# Shaping a helical minibinder against a Micromonospora CBM2 protein

The starting design is a 79-residue minibinder that lays its second and third helices across the strands of its target, a CBM2 domain-containing protein from Micromonospora.

Target sequence: MLPGSPSVPASPRVSTAPPAPPAPPAQPELTGRYRVTSTFSGGFIAEVQVSNESGAGQEWQVRLGFSGGRVTTAWVVNAPQGRLRENDDIYTYSGGADLAPGQSARLMFHVERAETRPAECAVNGVTCGGL

Starting binder: NNSNVSPAAIRRVRDAAMETLRRIRRILAGLEDTEELREIADSLEVRVRDAAAEMDYDDLRRLLRLLRKIQRDVEERAQ

Predicted structure:
Amino acid sequence: MLPGSPSVPASPRVSTAPPAPPAPPAQPELTGRYRVTSTFSGGFIAEVQVSNESGAGQEWQVRLGFSGGRVTTAWVVNAPQGRLRENDDIYTYSGGADLAPGQSARLMFHVERAETRPAECAVNGVTCGGL
Amino acid sequence: NNSNVSPAAIRRVRDAAMETLRRIRRILAGLEDTEELREIADSLEVRVRDAAAEMDYDDLRRLLRLLRKIQRDVEERAQ
Repeated sequence: MLPGSPSVPASPRVSTAPPAPPAPPAQPELTGRYRVTSTFSGGFIAEVQVSNESGAGQEWQVRLGFSGGRVTTAWVVNAPQGRLRENDDIYTYSGGADLAPGQSARLMFHVERAETRPAECAVNGVTCGGL
Repeated sequence: NNSNVSPAAIRRVRDAAMETLRRIRRILAGLEDTEELREIADSLEVRVRDAAAEMDYDDLRRLLRLLRKIQRDVEERAQ
């Protein structure tokens, strides 16, 4: 086995690694954190803070479910209002505007007749923290 | 059904909600550590005005009921 010439043409594999297949997004681009902000007789207000931890504007949607309870209204603090839809006992809130990179939205829910821990909480399909 | 609610009924519920908000803010001005509740009140005012503009009577009534719960909560905190 002889040491080769000092000048070997550089890259024998210009495309031996085609651009790595798009990894599935290695991590969610949005995160949500759930907490209860106020408790009253017969109900409470909860918050999902949605944070865009990516470098791009993101549409956002929160899915929230409470066993036996009802979300009577939802609204955002510090962001354009979106829309709440109910299907069975699942509530889906679609943001009124995309979140810019590094931006957060605070989505509030008024909930009646439920324990404070939701059965489901997700932002763009990613389970919320704080549960 | 909202489709048959009169504008006067809408204004009545909106005005009640705005009066409730005014009472909440007055109480909050005398308390400490109320930034979050003030932000909630401000955002609920936007919701009340939007629901009134959309003639959404049921949503206005739900908002008024929530605001009355908040008023009781802040009154209890002030005791």

Binder Ile40, Leu44, Leu66 and Ile70 cover a hydrophobic patch made of target Phe40, Ile45, Trp75 and Met108. Around it, binder Glu36 and Glu39 form salt bridges with target Arg35 and Arg106, while binder Arg65 and Lys69 pair with target Glu112.

All structures and outcomes here are computed, and none is confirmed by experiment. Each round alters the reference, meaning the best design so far, and is compared with it.

## Helix 3 and target Phe40

Binder Ile70 rests against target Phe40 and Ile45. We want a binder at least as good as the reference, so does p.Ile70Val clear that bar? Yes, it is predicted to match it, and the reference stays. Valine keeps Phe40 but no longer reaches Ile45, which suggests that this extra reach matters little.

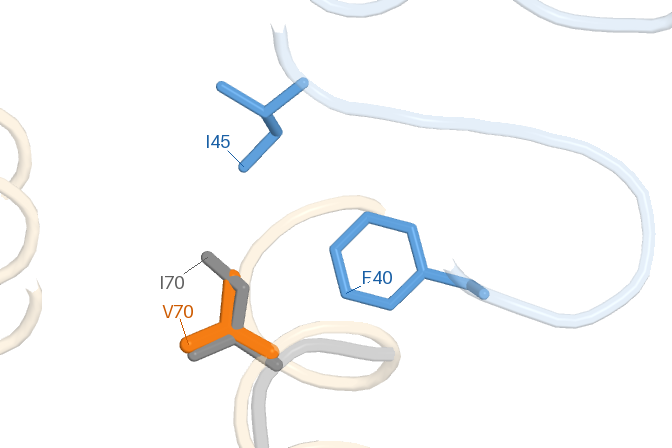
p.Ile70Val beside target Phe40 and Ile45, with the old side chain gray, the new one orange and target residues blue. Each close-up shows one of several predicted models, with close polar atoms joined by dashes; a bond that most other predictions lack is treated as absent in the text.

Binder Asp73 also lies against target Phe40. Is p.Asp73His tolerated without loss of predicted affinity? Yes, and computed affinity even improves, making this the new reference. Histidine packs on the same ring, although binder Ile70 loses its contact there. A largely neutral aromatic side chain probably suits a phenyl ring better than a carboxylate that prefers water.

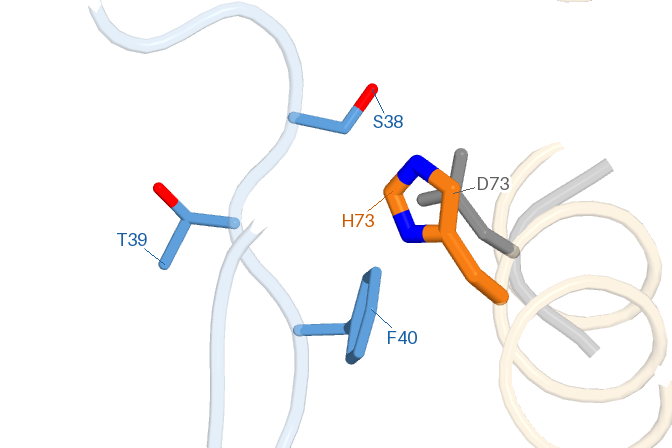
p.Asp73His with target Ser38, Thr39 and Phe40.

## Helix 2 and the loop before it

Binder Thr34 sits in a loop with no lasting target contact. Should we expect p.Thr34Val to keep, gain or lose binding? It is likely to keep it, and the reference is unchanged. Valine is similar in shape and makes no steady contact either, so the missing hydroxyl seems unimportant.

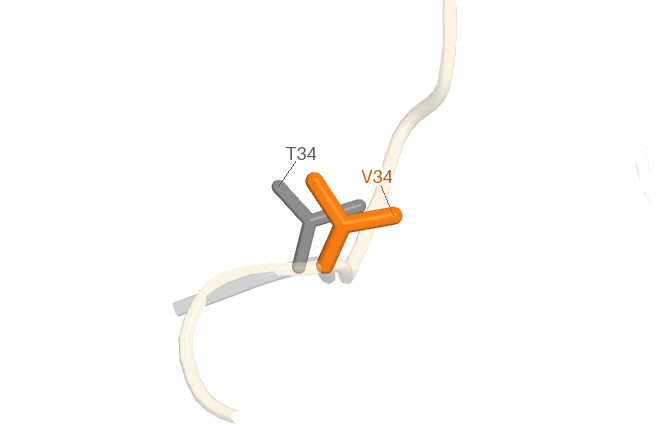
p.Thr34Val, with no target residue close enough to draw.

Binder Ile40 packs against target Ile45 and Met108. How would predicted binding shift with p.Ile40Arg? It would weaken sharply, so we keep isoleucine. The variant has no reliable docked position, leaving no contacts to read. A plausible cause is a long, charged side chain forced onto a hydrophobic surface, with the like-charged target Arg106 nearby.

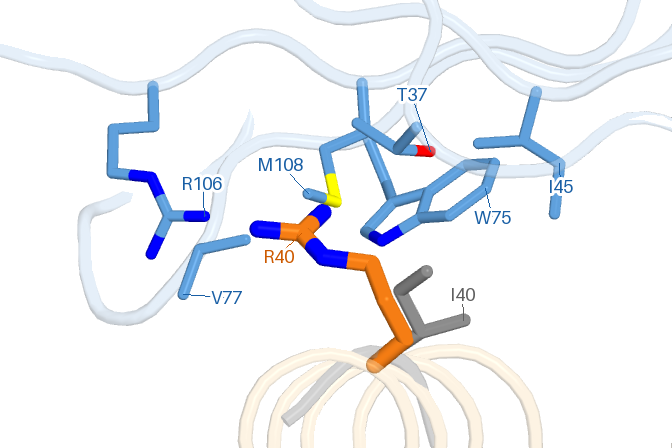
p.Ile40Arg, laid onto the earlier design's pose, with target Thr37, Ile45, Trp75, Val77, Arg106 and Met108.

Binder Leu37 just grazes target Ser38, and binder Ser43 hydrogen-bonds to target Trp75. Does p.Leu37Asn/p.Ser43Asn measure up to the reference? No, it is predicted to fall far short and is dropped. The binder cannot be placed with confidence. Asparagine is a poor helix former, and it might also weaken packing at position 37 or crowd Trp75 from position 43, but this round cannot separate the substitutions.

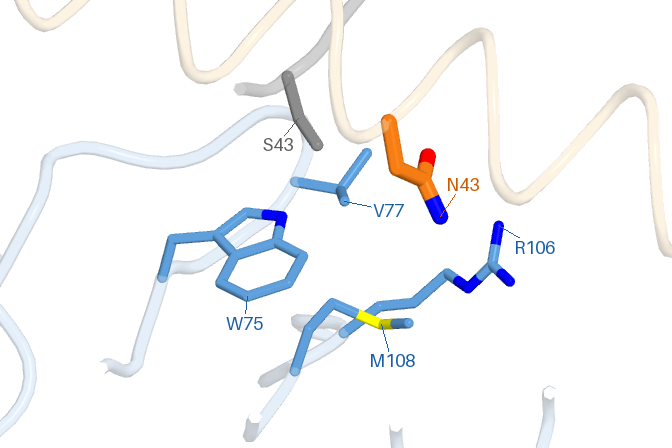
p.Ser43Asn with target Trp75, Val77, Arg106 and Met108.

Farther along the helix, binder Ala51 makes no steady contact with the target. Can the design take p.Ala51Arg without losing predicted affinity? Yes, modelled affinity rises, and the variant becomes the reference. Arginine finds no consistent partner in this round, though binder Ile70 regains target Phe40. The contacts do not clearly explain the gain.

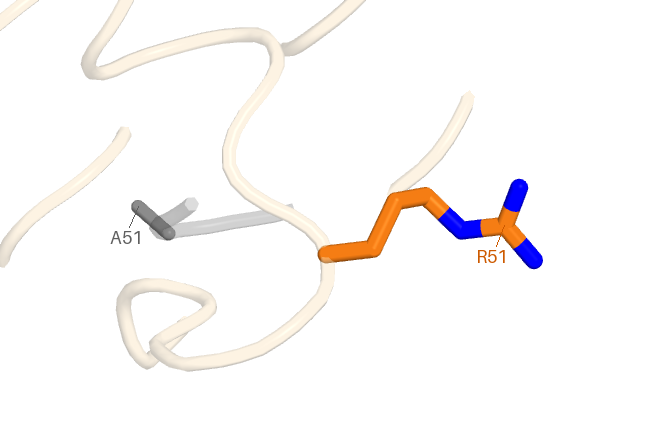
p.Ala51Arg, with the old binder laid onto the new pose and no target residue near enough to draw.

## Helix 3 at the aromatic patch

Binder Leu66 nestles among target Phe40, Trp75 and His110. Is p.Leu66Lys expected to keep, gain or lose binding? It is likely to lose a great deal, so leucine stays. No dependable pose emerges. Lysine would probably have to shed the water around its charge to fit among these rings, with little in return.

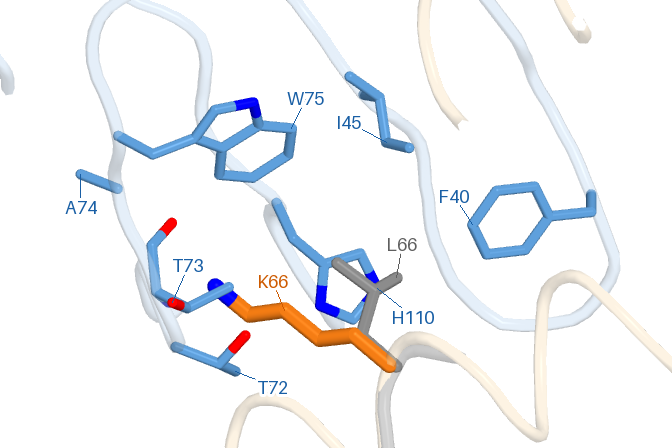
p.Leu66Lys, laid onto the earlier design's pose, with target Phe40, Ile45, Thr72, Thr73, Ala74, Trp75 and His110.

Near that same leucine, binder Lys69 lies across target Phe40 and His110 and forms a salt bridge with target Glu112. What would p.Leu66Phe/p.Lys69Tyr do to predicted binding? It would weaken it greatly, and the reference stands.

Binder Phe66 touches target Ile45, Thr73, Trp75 and His110. Binder Tyr69 retains the lysine's packing partners and hydrogen-bonds to the backbone of target Ser41, but the salt bridge is gone. Target Phe40 loses binder residues 66 and 70 while picking up binder Leu37. The lost charge pair, the added bulk or both may be responsible, so a well-populated contact surface need not mean a better fit.

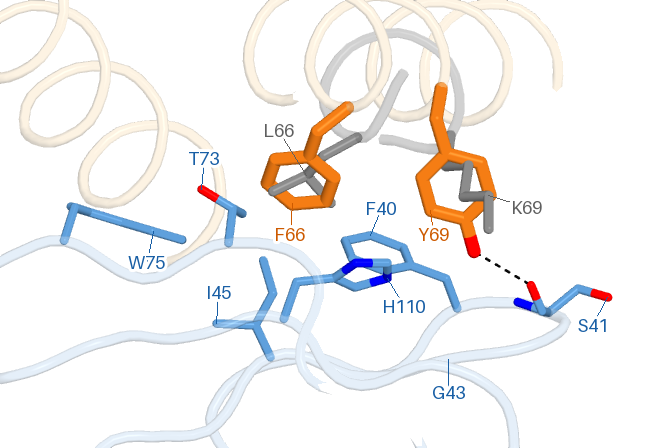
p.Leu66Phe/p.Lys69Tyr with target Phe40, Ser41, Gly43, Ile45, Thr73, Trp75 and His110.

## From target Arg35 to the loop around Gln81

Binder Glu36 forms a salt bridge with target Arg35, and binder Arg47 lies against target Trp75 and Gln81. Is p.Glu36Asp/p.Arg47Leu at least as good as the reference? Yes, it is predicted to surpass it, and both substitutions are carried forward.

Binder Asp36 keeps the bridge and packs against target Thr37, while Leu47 keeps the arginine's partners. Elsewhere, binder Glu39 gains a bridge to target Arg35, and binder Ser43 and Val46 meet target Val77 and Asn78, respectively. Shorter side chains may let helix 2 settle closer, and leucine is a natural partner for tryptophan, but neither substitution can be credited alone.

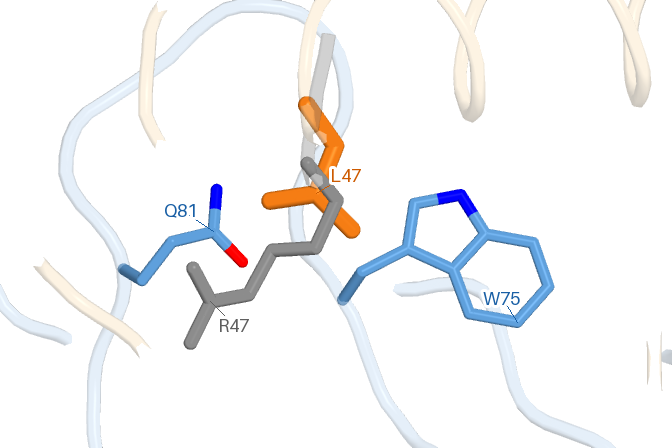
p.Arg47Leu with target Trp75 and Gln81.

Binder Met55, in the loop after helix 2, has no steady target partner. Is p.Met55Phe accepted without a cost in predicted affinity? Yes, computed affinity is about unchanged, and the reference remains. The ring reaches target Gln81, but a contact at this polar edge apparently adds little.

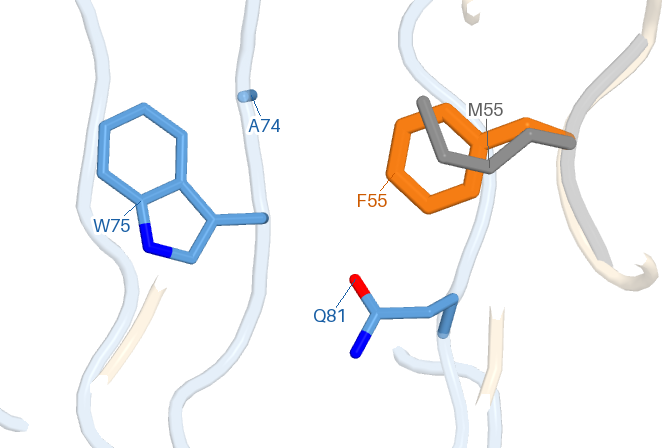
p.Met55Phe with target Ala74, Trp75 and Gln81.

## Helix 1 and the margins of the interface

Binder Met18, on helix 1, does not engage the target. Do we expect binding to hold, rise or fall with p.Met18Leu? It is likely to hold, leaving the reference as it is. Leucine does not engage the target either, and presumably fills a similar hydrophobic role within the binder.

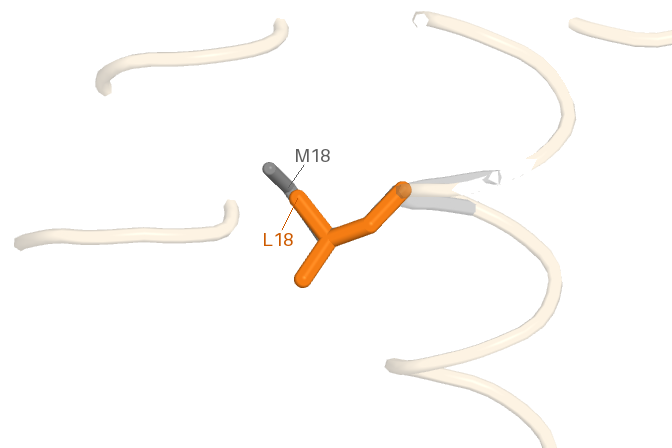
p.Met18Leu, with no target residue within drawing range.

Binder Glu39 bridges to target Arg35 and Arg106 while sitting near the like-charged target Glu47. Binder Arg51 by now packs on target Ala79 and Pro80 and hydrogen-bonds to the Ala79 backbone. How would predicted binding respond to p.Glu39Asp/p.Arg51Tyr? It would probably not shift, so neither substitution is adopted.

Binder Asp39 keeps Arg106, loses Arg35 and remains near Glu47. Binder Tyr51 preserves the backbone hydrogen bond and spreads along the target loop from Asn78 to Gln81. The effects may cancel, or both may be small.

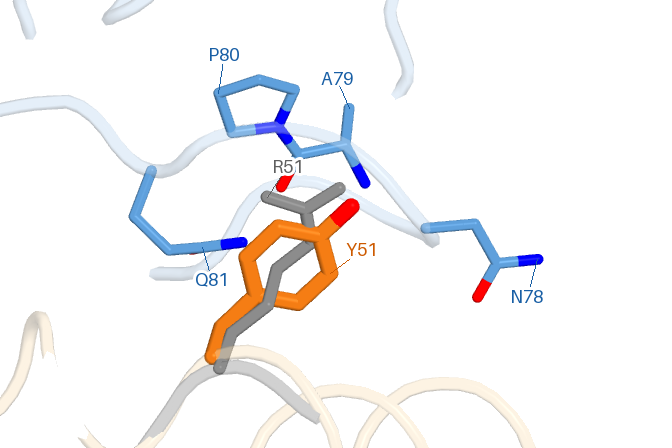
p.Arg51Tyr with target Asn78, Ala79, Pro80 and Gln81.

Binder Val46 leans on target Asn78. Does p.Val46Asn reach the standard of the reference? Yes, it is predicted to equal it, without replacing it. Asparagine trades the packing for a hydrogen bond to Asn78. At the rim, where water competes for such bonds, that is plausibly an even exchange.

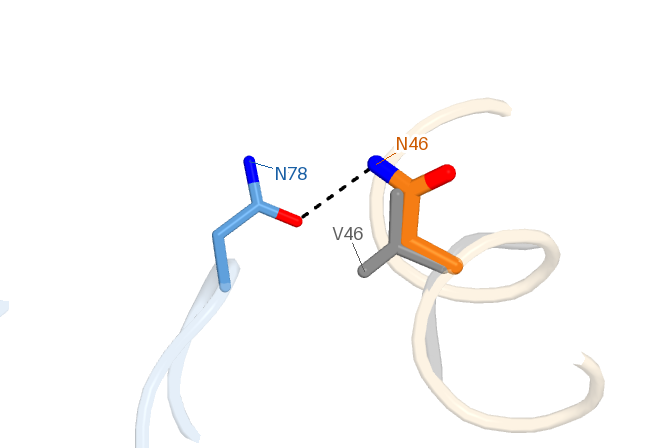
p.Val46Asn with target Asn78.

Binder Leu21, on helix 1, has no persistent target contact. Is p.Leu21Ile tolerated as far as predicted affinity goes? Yes, with no clear change, and we retain the reference. Isoleucine also stays clear of the target, so this conservative swap probably leaves the binding face undisturbed.

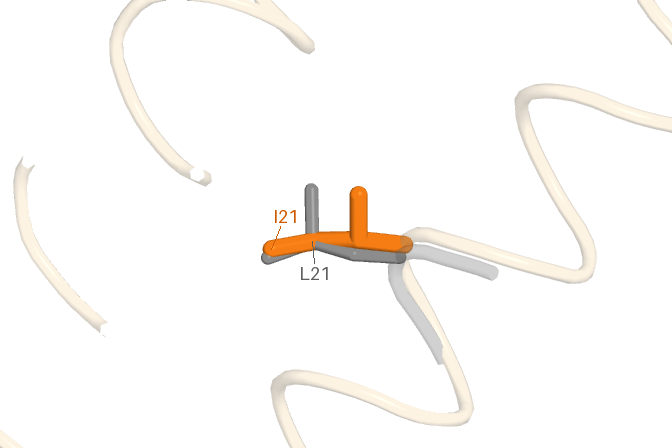
p.Leu21Ile, with no target residue nearby to draw.

Binder Arg62, on helix 3, hydrogen-bonds to the backbone of target Thr72. Is binding expected to be kept, gained or lost with p.Arg62Leu? It is likely to be kept, and the reference holds.

Leucine only brushes target Arg70, Thr72 and Thr73, while binder Lys69 gains a hydrogen bond to the backbone of target Gly42. Several links disappear: binder Glu39 to target Arg35, binder Val46 to target Asn78, and the hydrogen bond from binder Arg51 to target Ala79. These peripheral contacts seem able to rearrange at little net cost.

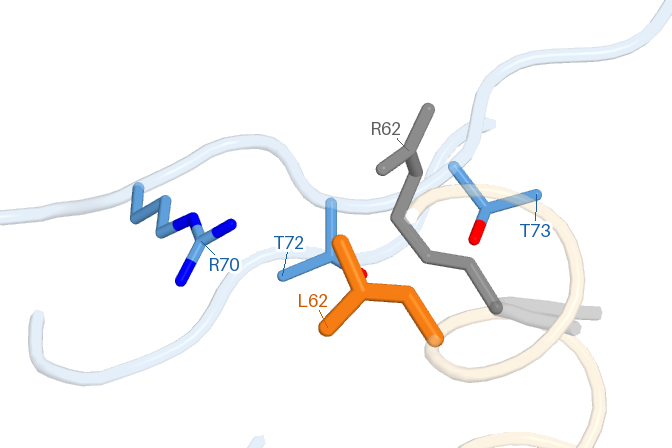
p.Arg62Leu with target Arg70, Thr72 and Thr73.

## Helix 2 over target Ile45 and Asn78

Binder Ile40 now rests on target Ile45, and binder Val46 on target Asn78. Which way would predicted binding move with p.Ile40Phe/p.Val46Leu? It would likely weaken, so the pair is set aside. Binder Phe40 keeps Ile45 and adds target Ser38, while Leu46 still meets Asn78. The larger side chains may prop the helix away from its best fit. Position 40 is the more suspect, given its earlier sensitivity, but neither substitution is tested alone.

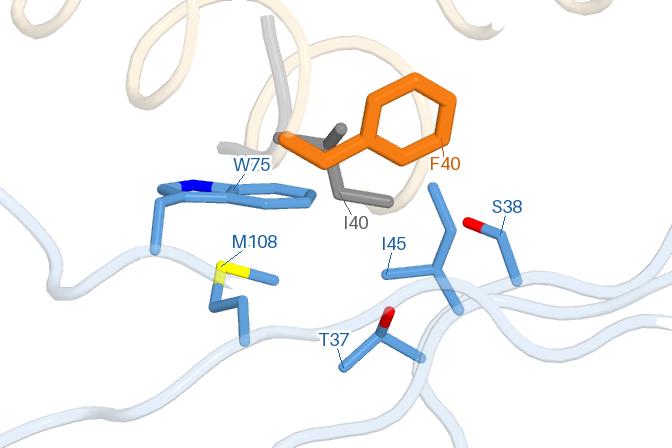
p.Ile40Phe with target Thr37, Ser38, Ile45, Trp75 and Met108.

## The resulting interface

The best design overall carries p.Glu36Asp/p.Arg47Leu/p.Ala51Arg/p.Asp73His. It has a confidently modelled interface and is predicted to bind far better than the starting design.

Final binder: NNSNVSPAAIRRVRDAAMETLRRIRRILAGLEDTEDLREIADSLEVLVRDRAAEMDYDDLRRLLRLLRKIQRHVEERAQ

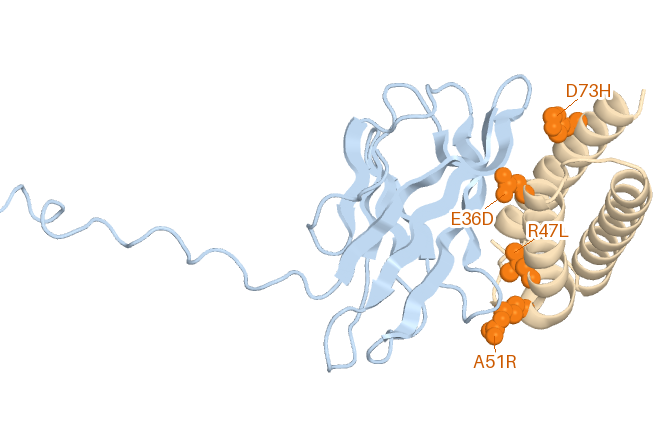
The whole final complex, with the target pale blue, the binder pale orange and side chains that differ from the start as orange spheres.

The predictions favor medium-sized aliphatic side chains at the center: binder Ile40 on target Ile45, binder Leu44 and Leu47 on target Trp75, and binder Leu66 against target Trp75 and His110. Target Phe40 is best served by histidine rather than aspartate at binder position 73, with isoleucine or valine at 70.

Around that center, the favored design has acids at binder positions 36 and 39 facing target Arg35 and Arg106, Ser43 hydrogen-bonding to target Trp75, and Lys69 paired with target Glu112. Arginine is preferred to alanine at binder position 51, beside the target loop, while positions 46, 55 and 62 allow some freedom.

Above all, the predictions argue against positive charge at binder positions 40 and 66. They also disfavor the asparagine pair at 37 and 43 and the bulkier pairs at 66 and 69 or 40 and 46, although those substitutions are judged only in combination.